The target is a nucleotidyltransferase domain-containing protein from Streptomyces.

Target sequence: MITPDGARLVREHTVYSCVMGSRAFGLATAGSDTDRRGVFLAPTPLFWGFTKPPSHVEGPAEEQFSWELERFCELALRANPNVLECLHSPLVERIDATGRELVALRSAFLSRS

Starting nanobody, numbered sequentially along the chain: DVQLVESGGGLVQPGGSLRLSCAASGRTSGIYYVGWFRQAPGKAREFVVAIYNDDRTVDAVSLEGRFTISRDNAKNTVYLQINSLRPEDTAVYYCASSSREPTGPVRRPRNYDYWGQGTLVTVSS

In silico complex, binder last:
Amino acid sequence: MITPDGARLVREHTVYSCVMGSRAFGLATAGSDTDRRGVFLAPTPLFWGFTKPPSHVEGPAEEQFSWELERFCELALRANPNVLECLHSPLVERIDATGRELVALRSAFLSRS
Amino acid sequence: DVQLVESGGGLVQPGGSLRLSCAASGRTSGIYYVGWFRQAPGKAREFVVAIYNDDRTVDAVSLEGRFTISRDNAKNTVYLQINSLRPEDTAVYYCASSSREPTGPVRRPRNYDYWGQGTLVTVSS
């Protein structure tokens, strides 16, 4: 049985990552936190290992928070403001093909709200 | 409507141990996570450790694992075990809870809905 490693999931399987809060909007000061939000998609073998991936991971950076993709979409469909704001961040730090598909769906999430 | 009451604070010697309790009442079935914070005189409130309702924990890296959180669901109580106490651990310790689904780091005080009154821990030098 493979025990999920949250830091490894975020490091190796993040499909989208952005900066939010004051730094994202150009209001940062020397004391401002760098709020990072991400979305990860756990590899298929992890699901077959009898252990579901966690719905979210804190870290590895102090103000970093990442959702598992399915959970992220569930929250977006329920119009969760934090998740929707994340998809509209002006400061995208990581994005792959899956992440671009997720961002492309953001207007569909808003129309459901 | 969750009420939180901390207890177990007091005067301890350096190197000692102490267990704080956070008893929850009210709508406790809706709690997603409970966290401990502390505030030393003249300093900002600081995150210590938190526990989710699925028993995952998050702790402050700077505290070197000396702080352990646990939960007894039958008593609606969360505990903070503090080991190897140092004079810099002197602070008022607060527990806090959230009934909102996690959408940000539990180390942020603004992600908590309900706060206890605090319990004082004093470590004599």
């Amino acid at each position: 049985m493979i025990t999920p490693d949250g830091a490894r999931l975020v490091r190796e399987h993040t499909v989208y990552s952005c900066v939010m809060g004051s730094r994202a909007f150009g209001l940062a000061t020397a004391g401002s936190d760098t709020d990072r939000r991400g979305v990860f998609l756990a590899p298929t073998p992890l699901f077959w290992g009898f252990t579901k991936p966690p719905s979210h991971v804190e870290g590895p950076a102090e103000e970093q928070f990442s959702w598992e993709l399915e959970r992220f979409c569930e929250l977006a469909l329920r119009a969760n403001p934090n998740v929707l704001e994340c998809l509209h961040s002006p400061l995208v730090e990581r994005i792959d093909a899956t992440g671009r598909e997720l961002v492309a769906l953001r207007s569909a999430f808003l129309s459901r709200s | 409507d969750v009420q939180l009451v901390e207890s177990g604070g007091g005067l301890v010697q350096p190197g000692g141990s102490l267990r704080l309790s956070c008893a929850a009442s009210g709508r406790t079935s809706g709690i997603y996570y409970v966290g401990w914070f502390r505030q030393a005189p003249g300093k900002a409130r600081e995150f210590v450790v938190a526990i989710y309702n699925d028993d995952r924990t998050v702790d402050a890296v700077s505290l070197e694992g000396r702080f352990t959180i646990s939960r007894d669901n039958a008593k609606n109580t969360v505990y903070l075990q503090i080991n190897s106490l140092r004079p810099e651990d002197t602070a008022v310790y607060y527990c806090a809870s959230s009934s909102r689904e996690p959408t940000g780091p539990v180390r942020r005080p603004r992600n908590y809905d309900y706060w206890g009154q605090g319990t004082l821990v004093t470590v004599s030098s």

Every structure and outcome here is a computer prediction, and none has been checked by experiment.

## Round 1: V106H

The binder's V106, in CDR3, hydrogen bonds through its backbone to the target's E58. Does V106H weaken or strengthen the predicted grip?

Result: It weakens the predicted grip, so the starting design remains the reference, the best design so far. The variant has no reliable placement on the target. A histidine ring may be too bulky where the backbone comes so close to E58.

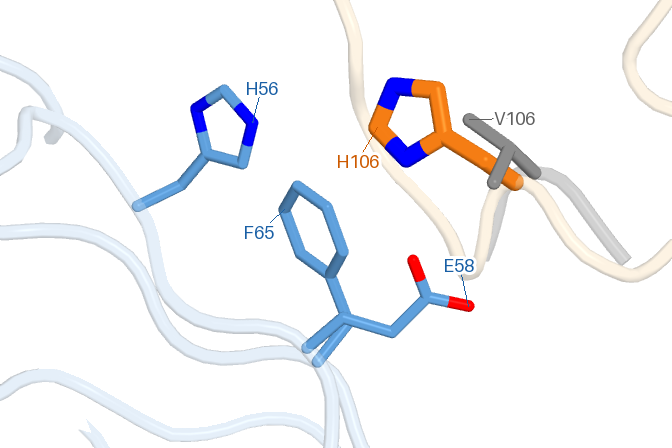
V106H near the target's H56, E58 and F65, with the old side chain in gray, the new one in orange and target residues in blue. In every panel, a dashed line is a polar contact in that particular model; the text counts only contacts that most of the models share.

## Round 2: R108Y

The binder's R108, in CDR3, forms salt bridges with the target's D35 and E63. Does R108Y hurt or help predicted binding?

Result: Neither, and the reference stays. The tyrosine only grazes the target's D33, D35 and E63. Losing the salt bridges costs little in the prediction, perhaps because water competes for these charges.

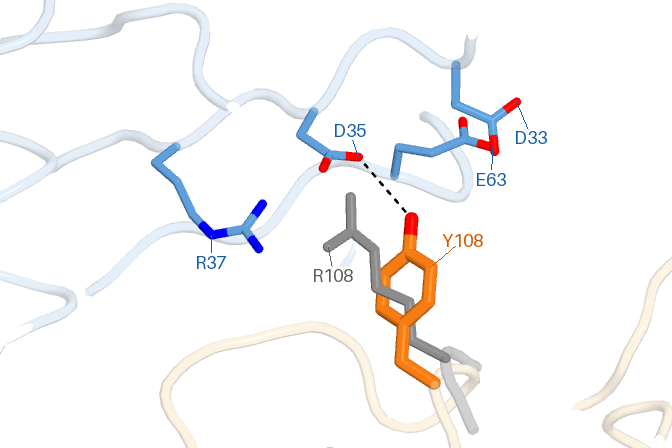
R108Y with the target's D33, D35, R37 and E63.

## Round 3: P105L

P105, in the binder's CDR3, rests against the target's E58, E63 and F65. True or false: P105L is predicted to favor binding.

Result: False; predicted binding is about the same, and the change is dropped. Leucine covers the same residues, so it seems an adequate nonpolar substitute. Elsewhere, binder R56 loses a hydrogen bond to target H56, and binder R107 stops packing against target E62.

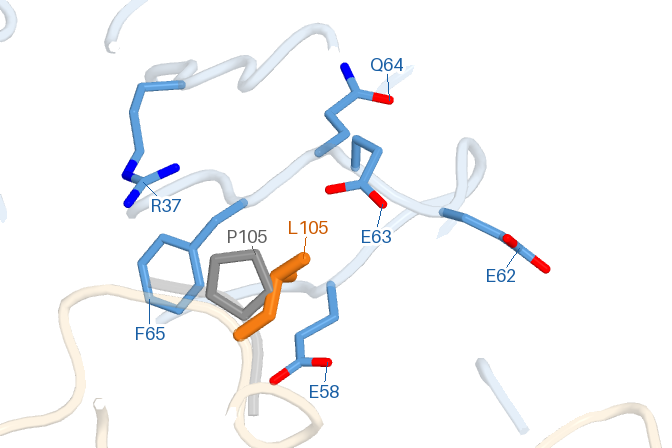
P105L with the target's R37, E58, E62, E63, Q64 and F65.

## Round 4: P102L, T103L and P105Y

In CDR3, P102 lies against the target's H56 and F65, and P105 against E58, E63 and F65. Binder T103 contacts the target's W67 and N82, hydrogen bonding to the latter. Do P102L, T103L and P105Y improve predicted recognition?

Result: No, predicted recognition is far worse, and the reference stands. No dependable binding arrangement emerges. Larger side chains may overcrowd this stretch while also removing proline's rigidity and threonine's hydroxyl, but no single change can be blamed.

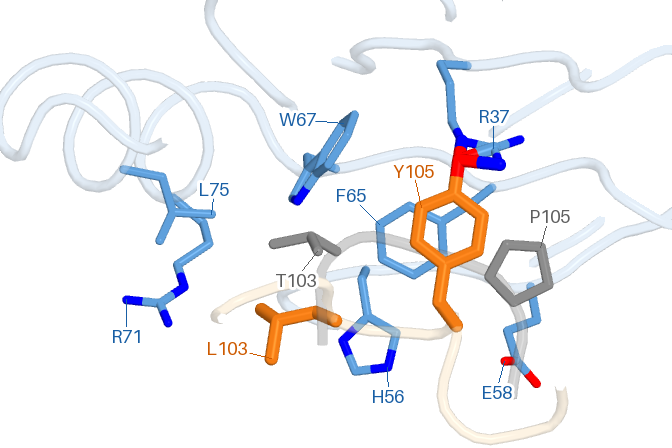
T103L and P105Y with the target's R37, H56, E58, F65, W67, R71 and L75.

## Round 5: Y52A, R56L and V106P

In the binder's CDR2, Y52 leans on target H56 and hydrogen bonds to it and to E58, while R56 bonds to H56, including its backbone. Binder V106 makes its backbone bond to E58. Are Y52A, R56L and V106P a good or bad idea for predicted binding?

Result: A bad idea; predicted binding drops sharply, and nothing is kept. The binder's position becomes uncertain. Alanine and leucine side chains cannot hydrogen bond, and proline has no backbone NH, so together they probably undermine the hold on this target strand.

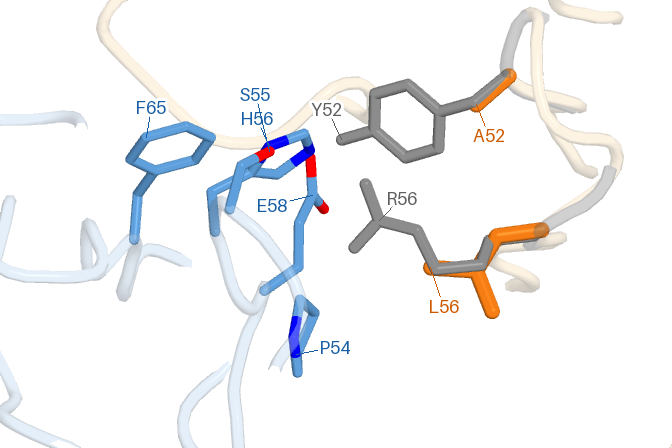
Y52A and R56L, laid onto the earlier design's pose, with the target's P54, S55, H56, E58 and F65.

## Round 6: P105R

P105R puts a positive charge in CDR3 where proline touches the target's E58, E63 and F65. Is the predicted grip weaker or stronger?

Result: Weaker, so proline stays. The prediction cannot place this variant with confidence. The nearby glutamates might seem to invite arginine, but leucine's better showing suggests that nonpolar contact with F65 matters more here.

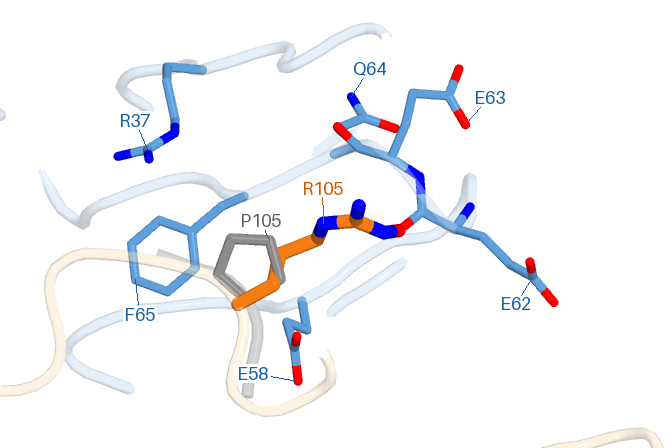
P105R with the target's R37, E58, E62, E63, Q64 and F65.

## Round 7: Y52N, R56D and P102N

The binder's Y52, R56 and P102 all meet target H56, with Y52 also reaching E58 and P102 reaching F65. Do Y52N, R56D and P102N hurt or help predicted binding?

Result: They hurt it, and the reference is unchanged. No trustworthy pose is found. Short polar side chains probably cover the target's rings poorly, and the aspartate may be repelled by target E58, though these effects cannot be separated.

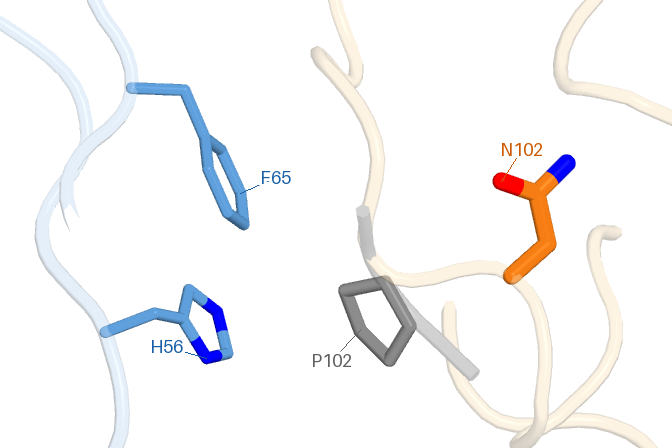
P102N, laid onto the earlier design's pose, with the target's H56 and F65.

## Round 8: P105G

P105G removes the CDR3 ring that sits against the target's E58, E63 and F65. True or false: this is predicted to favor binding.

Result: False; it disfavors predicted binding and is set aside. The binder has no well-defined placement. Glycine adds flexibility and offers no side chain for packing. Since leucine is tolerated, the missing nonpolar surface is the likelier problem.

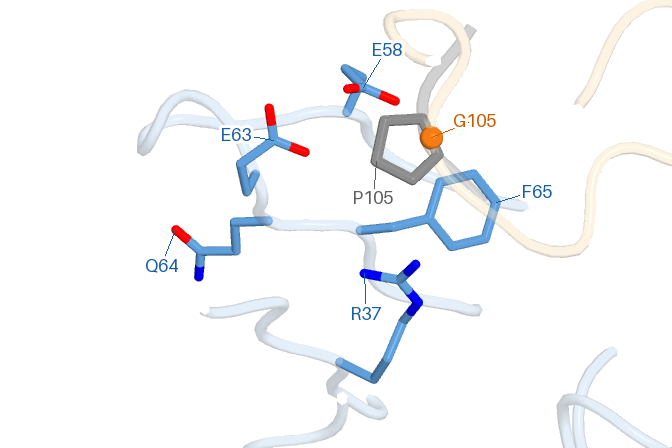
P105G with the target's R37, E58, E63, Q64 and F65.

## Round 9: Y52K, R56K and G104R

Binder Y52 hydrogen bonds to the target's H56 and E58, and binder R56 to H56. G104, in CDR3, just brushes the target's R37 and F65. Do Y52K, R56K and G104R improve predicted recognition?

Result: No, predicted recognition is much worse, and the reference holds. The complex is too uncertain to read contacts from. Losing the tyrosine ring and placing an arginine near target R37 are both plausible causes.

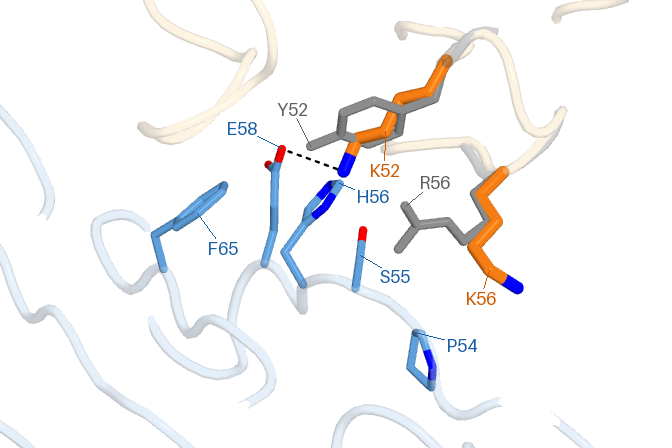
Y52K and R56K with the target's P54, S55, H56, E58 and F65.

## Round 10: G104A

G104A adds a methyl group in CDR3, where glycine makes only glancing contact with the target's R37 and F65. Good idea or bad idea for predicted binding?

Result: Good idea; predicted affinity rises, and this becomes the reference. Alanine lightly touches the target's R37, E58 and F65. Binder R108 gains packing against target E63, while binder R107 loses its packing and salt bridge with target E62. These contacts do not clearly explain the gain. Alanine may instead steady the loop by restricting its backbone.

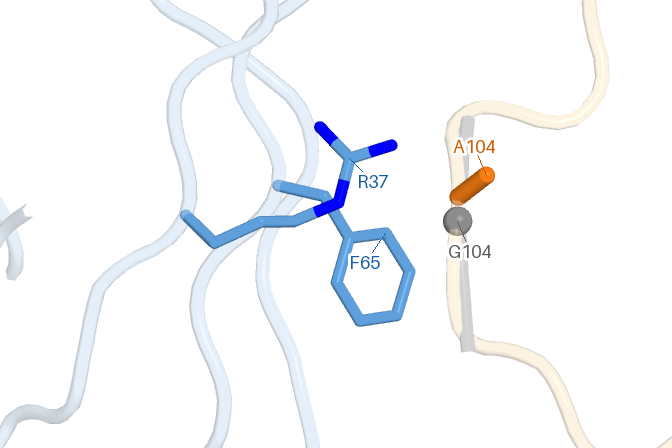
G104A with the target's R37 and F65.

## Round 11: T103R, A104I and P105A

In the reference CDR3, T103 packs against the target's W67 and N82 and hydrogen bonds to N82 and, through a backbone contact, R37. Binder A104 skims the target's R37, E58 and F65, and P105 rests on E63 and F65. Do T103R, A104I and P105A weaken or strengthen the predicted grip?

Result: They weaken it greatly and are discarded. No convincing pose remains. Arginine and isoleucine may crowd the space by target R37, while alanine offers F65 less surface than proline does.

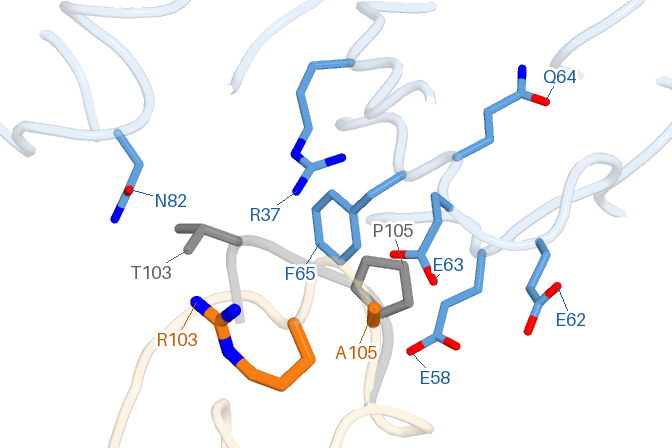
T103R and P105A, laid onto the earlier design's pose, with the target's R37, E58, E62, E63, Q64, F65 and N82.

## Round 12: V58I, V106A and R108S

The binder's V58, in CDR2, lies against target E58, to which V106 makes its backbone bond. Binder R108 currently forms salt bridges with the target's D33 and E63. Do V58I, V106A and R108S hurt or help predicted binding?

Result: Neither, so the reference stays. Isoleucine and alanine preserve the contacts with E58, and serine hydrogen bonds to E63. Binder P105 and R107 also pack against E58, with R107 adding a backbone bond. R108 again looks replaceable, although gains and losses could be canceling.

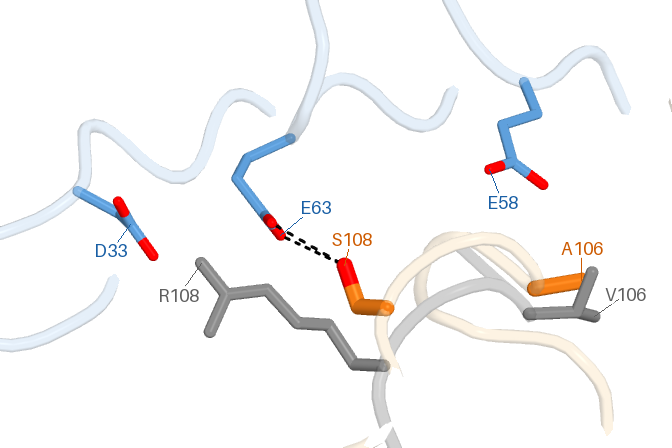
R108S and V106A with the target's D33, E58 and E63.

## Round 13: R56K, E101D and R107Y

Binder R56 hydrogen bonds to target H56. In CDR3, E101 forms a salt bridge with the target's R71 and lies against L75, while R107 hardly reaches E58 and E62. True or false: R56K, E101D and R107Y are predicted to favor binding.

Result: False; they strongly disfavor predicted binding and are not kept. The binder cannot be placed reliably. Keeping a charge need not keep a contact: aspartate may fall short of R71, and lysine has fewer hydrogen bonding options than arginine. The tyrosine could also contribute.

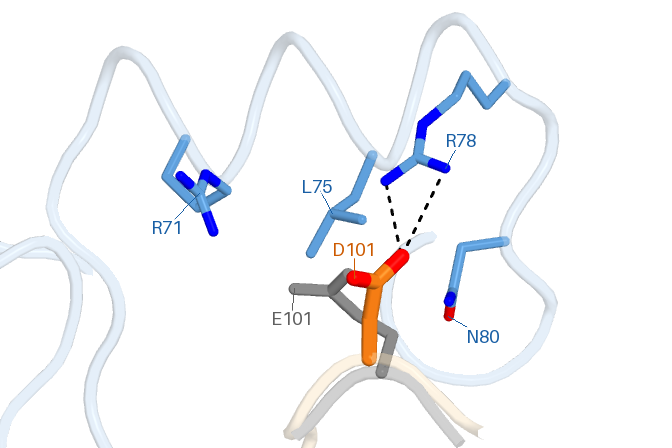
E101D with the target's R71, L75, R78 and N80.

## Round 14: V106S

V106S puts a small polar side chain on the CDR3 residue whose backbone bonds to target E58. Does it improve predicted recognition?

Result: Yes, predicted recognition improves, making this the new reference. Serine keeps the backbone bond and adds a side-chain hydrogen bond to E58. Binder R107 regains packing against target E62, and binder R108 swaps target D33 for D35, ending up near the like-charged R37. The hydroxyl probably explains the gain, and its small size may let it fit where histidine does not.

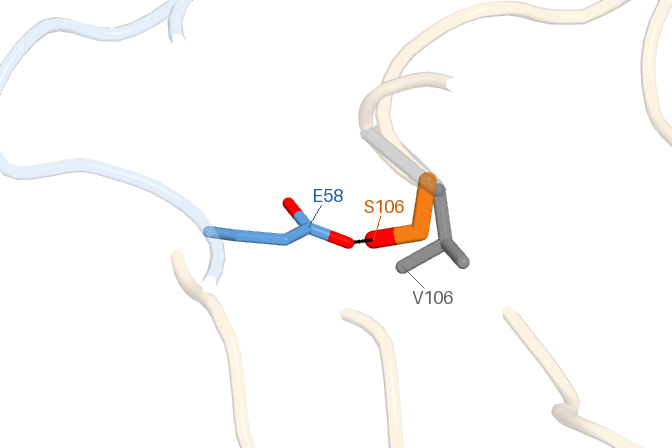
V106S with the target's E58.

## Round 15: R100K

The binder's R100, in CDR3, has no lasting contact with the target. Is R100K a good or bad idea for predicted binding?

Result: Neither, really. Predicted binding holds steady, and the reference keeps its arginine. Lysine makes no consistent contact either, so the target probably has little way to distinguish these positive side chains.

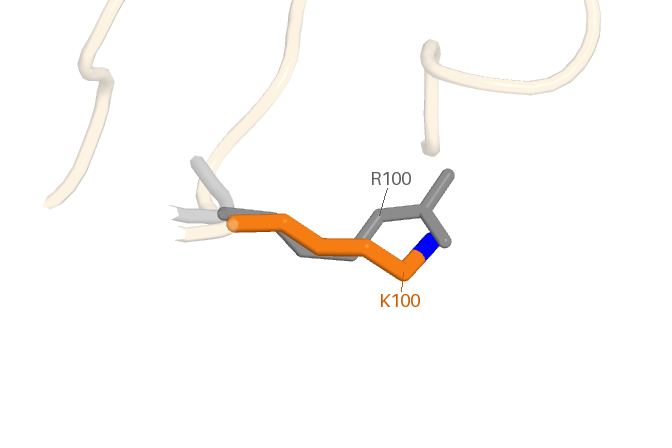
R100K, with no target residue close enough to be drawn.

## Round 16: R56Y, R100K and P109E

Binder R56, in CDR2, touches target P54 and hydrogen bonds to H56, including its backbone. R100 and P109, in CDR3, make no stable target contact. Do R56Y, R100K and P109E weaken or strengthen the predicted grip?

Result: They strengthen it, and all three enter the reference. The tyrosine lies across the target's P54, H56 and V57 and hydrogen bonds to the backbone of E58. Binder D54 gains a bond to the backbone of target S55, while binder T103 loses its bond to target N82.

K100 and E109 stay clear of the target, and R100K alone is neutral. A flat ring covering the strand is therefore an appealing explanation, but an indirect effect of P109E cannot be excluded.

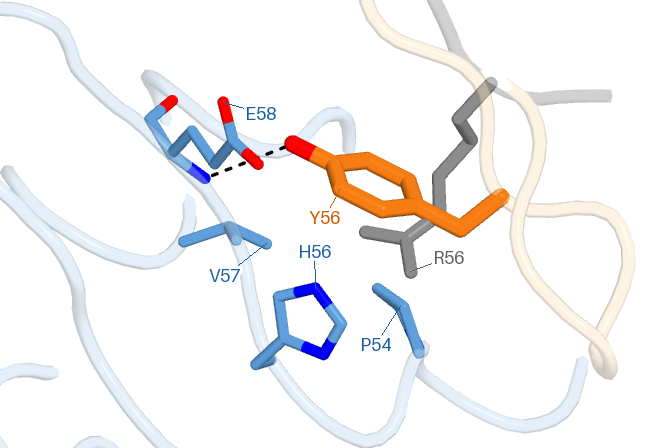
R56Y with the target's P54, H56, V57 and E58.

## Round 17: Y56G

Y56G removes the CDR2 side chain that covers the target's P54, H56 and V57 and bonds to the E58 backbone. Does this hurt or help predicted binding?

Result: It hurts, so tyrosine stays. Glycine makes no persistent contact, and binder D54 loses its bond to target S55. Binder Y52 gains packing on target E58 and T103 recovers its bond to target N82, but these apparently do not compensate. This supports a real role for Y56, although glycine may also loosen the loop.

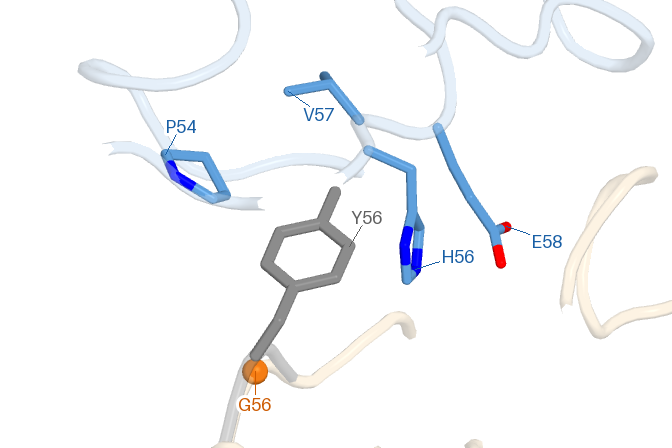
Y56G with the target's P54, H56, V57 and E58.

## Round 18: Y52S, E101D and P105V

Binder Y52 rests on target H56 and bonds to E58. Binder E101 pairs with the target's R71 and touches L75, while P105 meets E63 and F65. True or false: Y52S, E101D and P105V are predicted to favor binding.

Result: False; predicted binding is far worse, and the reference stands. The pose is left unresolved. Shortening Y52 and E101 may release separate parts of the interface at once, and valine may fit differently from proline. None is tested alone.

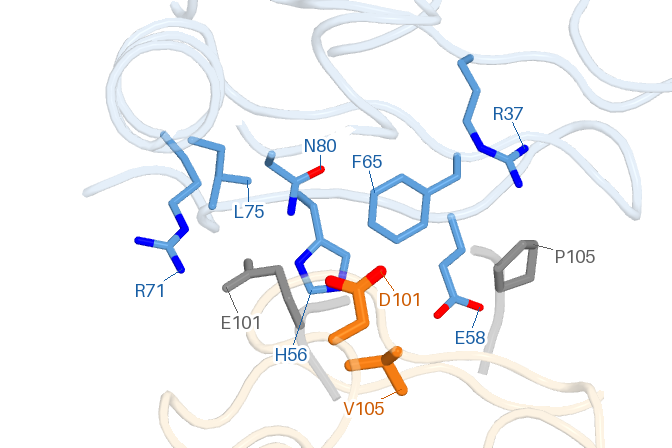
P105V and E101D, laid onto the earlier design's pose, with the target's R37, H56, E58, F65, R71, L75 and N80.

## Round 19: Y52T, V58Y and P105I

In the binder's CDR2, Y52 contacts the target's H56 and E58, and V58 lies against E58. In CDR3, P105 touches the target's E63 and F65. Do Y52T, V58Y and P105I improve predicted recognition?

Result: No, predicted recognition is far worse, and the changes are dropped. The binder shifts. Threonine still touches H56 but lacks the bond to E58, and isoleucine keeps proline's partners. The new tyrosine packs on E58 and bonds to the target backbone at H56 and E58, and binder T103 regains its bond to target N82.

However, binder Y56 loses its packing on the target's H56 and V57 and its bond to E58. The new tyrosine may be displacing a more useful neighbor, though the changes cannot be judged separately.

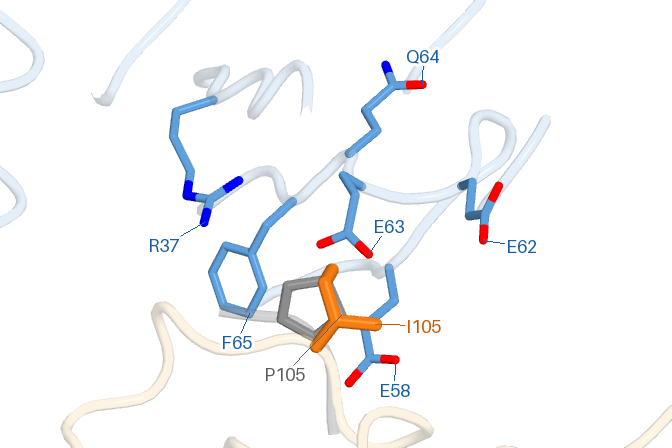
P105I with the target's R37, E58, E62, E63, Q64 and F65.

## The best design

The best design comes from round 16 and carries R56Y, R100K, G104A, V106S and P109E. It is predicted to bind far better than the starting nanobody, with moderate confidence in the modeled interface.

Its sequence: DVQLVESGGGLVQPGGSLRLSCAASGRTSGIYYVGWFRQAPGKAREFVVAIYNDDYTVDAVSLEGRFTISRDNAKNTVYLQINSLRPEDTAVYYCASSSKEPTAPSRRERNYDYWGQGTLVTVSS

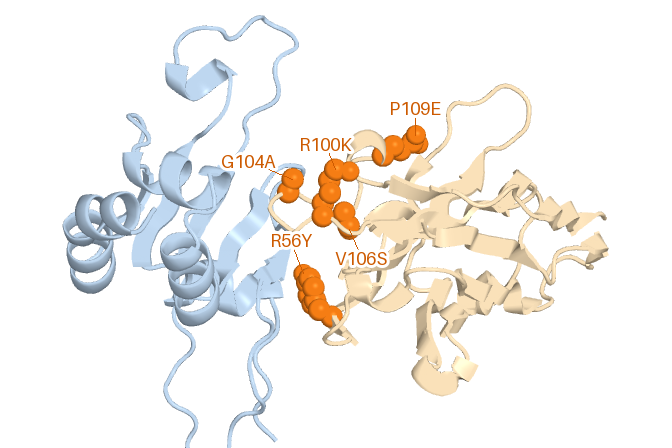
The final complex, with the target in pale blue, the binder in pale orange and the side chains that differ from the start as orange spheres.

## What this target wants

The predictions favor a binder that covers the target's H56 to E58 strand and hydrogen bonds to it. Binder Y52 and Y56 supply rings and hydroxyls, with V58 packing alongside and D54 bonding to target S55. From CDR3, a small polar serine at 106 holds target E58 through both backbone and side chain.

Around the target's F65, W67 and N82, the predictions favor the compact binder stretch P102, T103, A104 and P105. Alanine does better than glycine at 104, and 105 suits proline or leucine. Binder E101 reaches the target's R71 and L75. The case for keeping Y52, E101, P102 and T103 rests only on combined changes. Binder R108 tolerates losing its salt bridges, and 100 accepts arginine or lysine.

The predictions disfavor histidine at binder position 106, arginine or glycine at 105, and glycine at 56. They also disfavor the tested combinations that replace Y52, shorten E101 or add bulk at 102 to 104.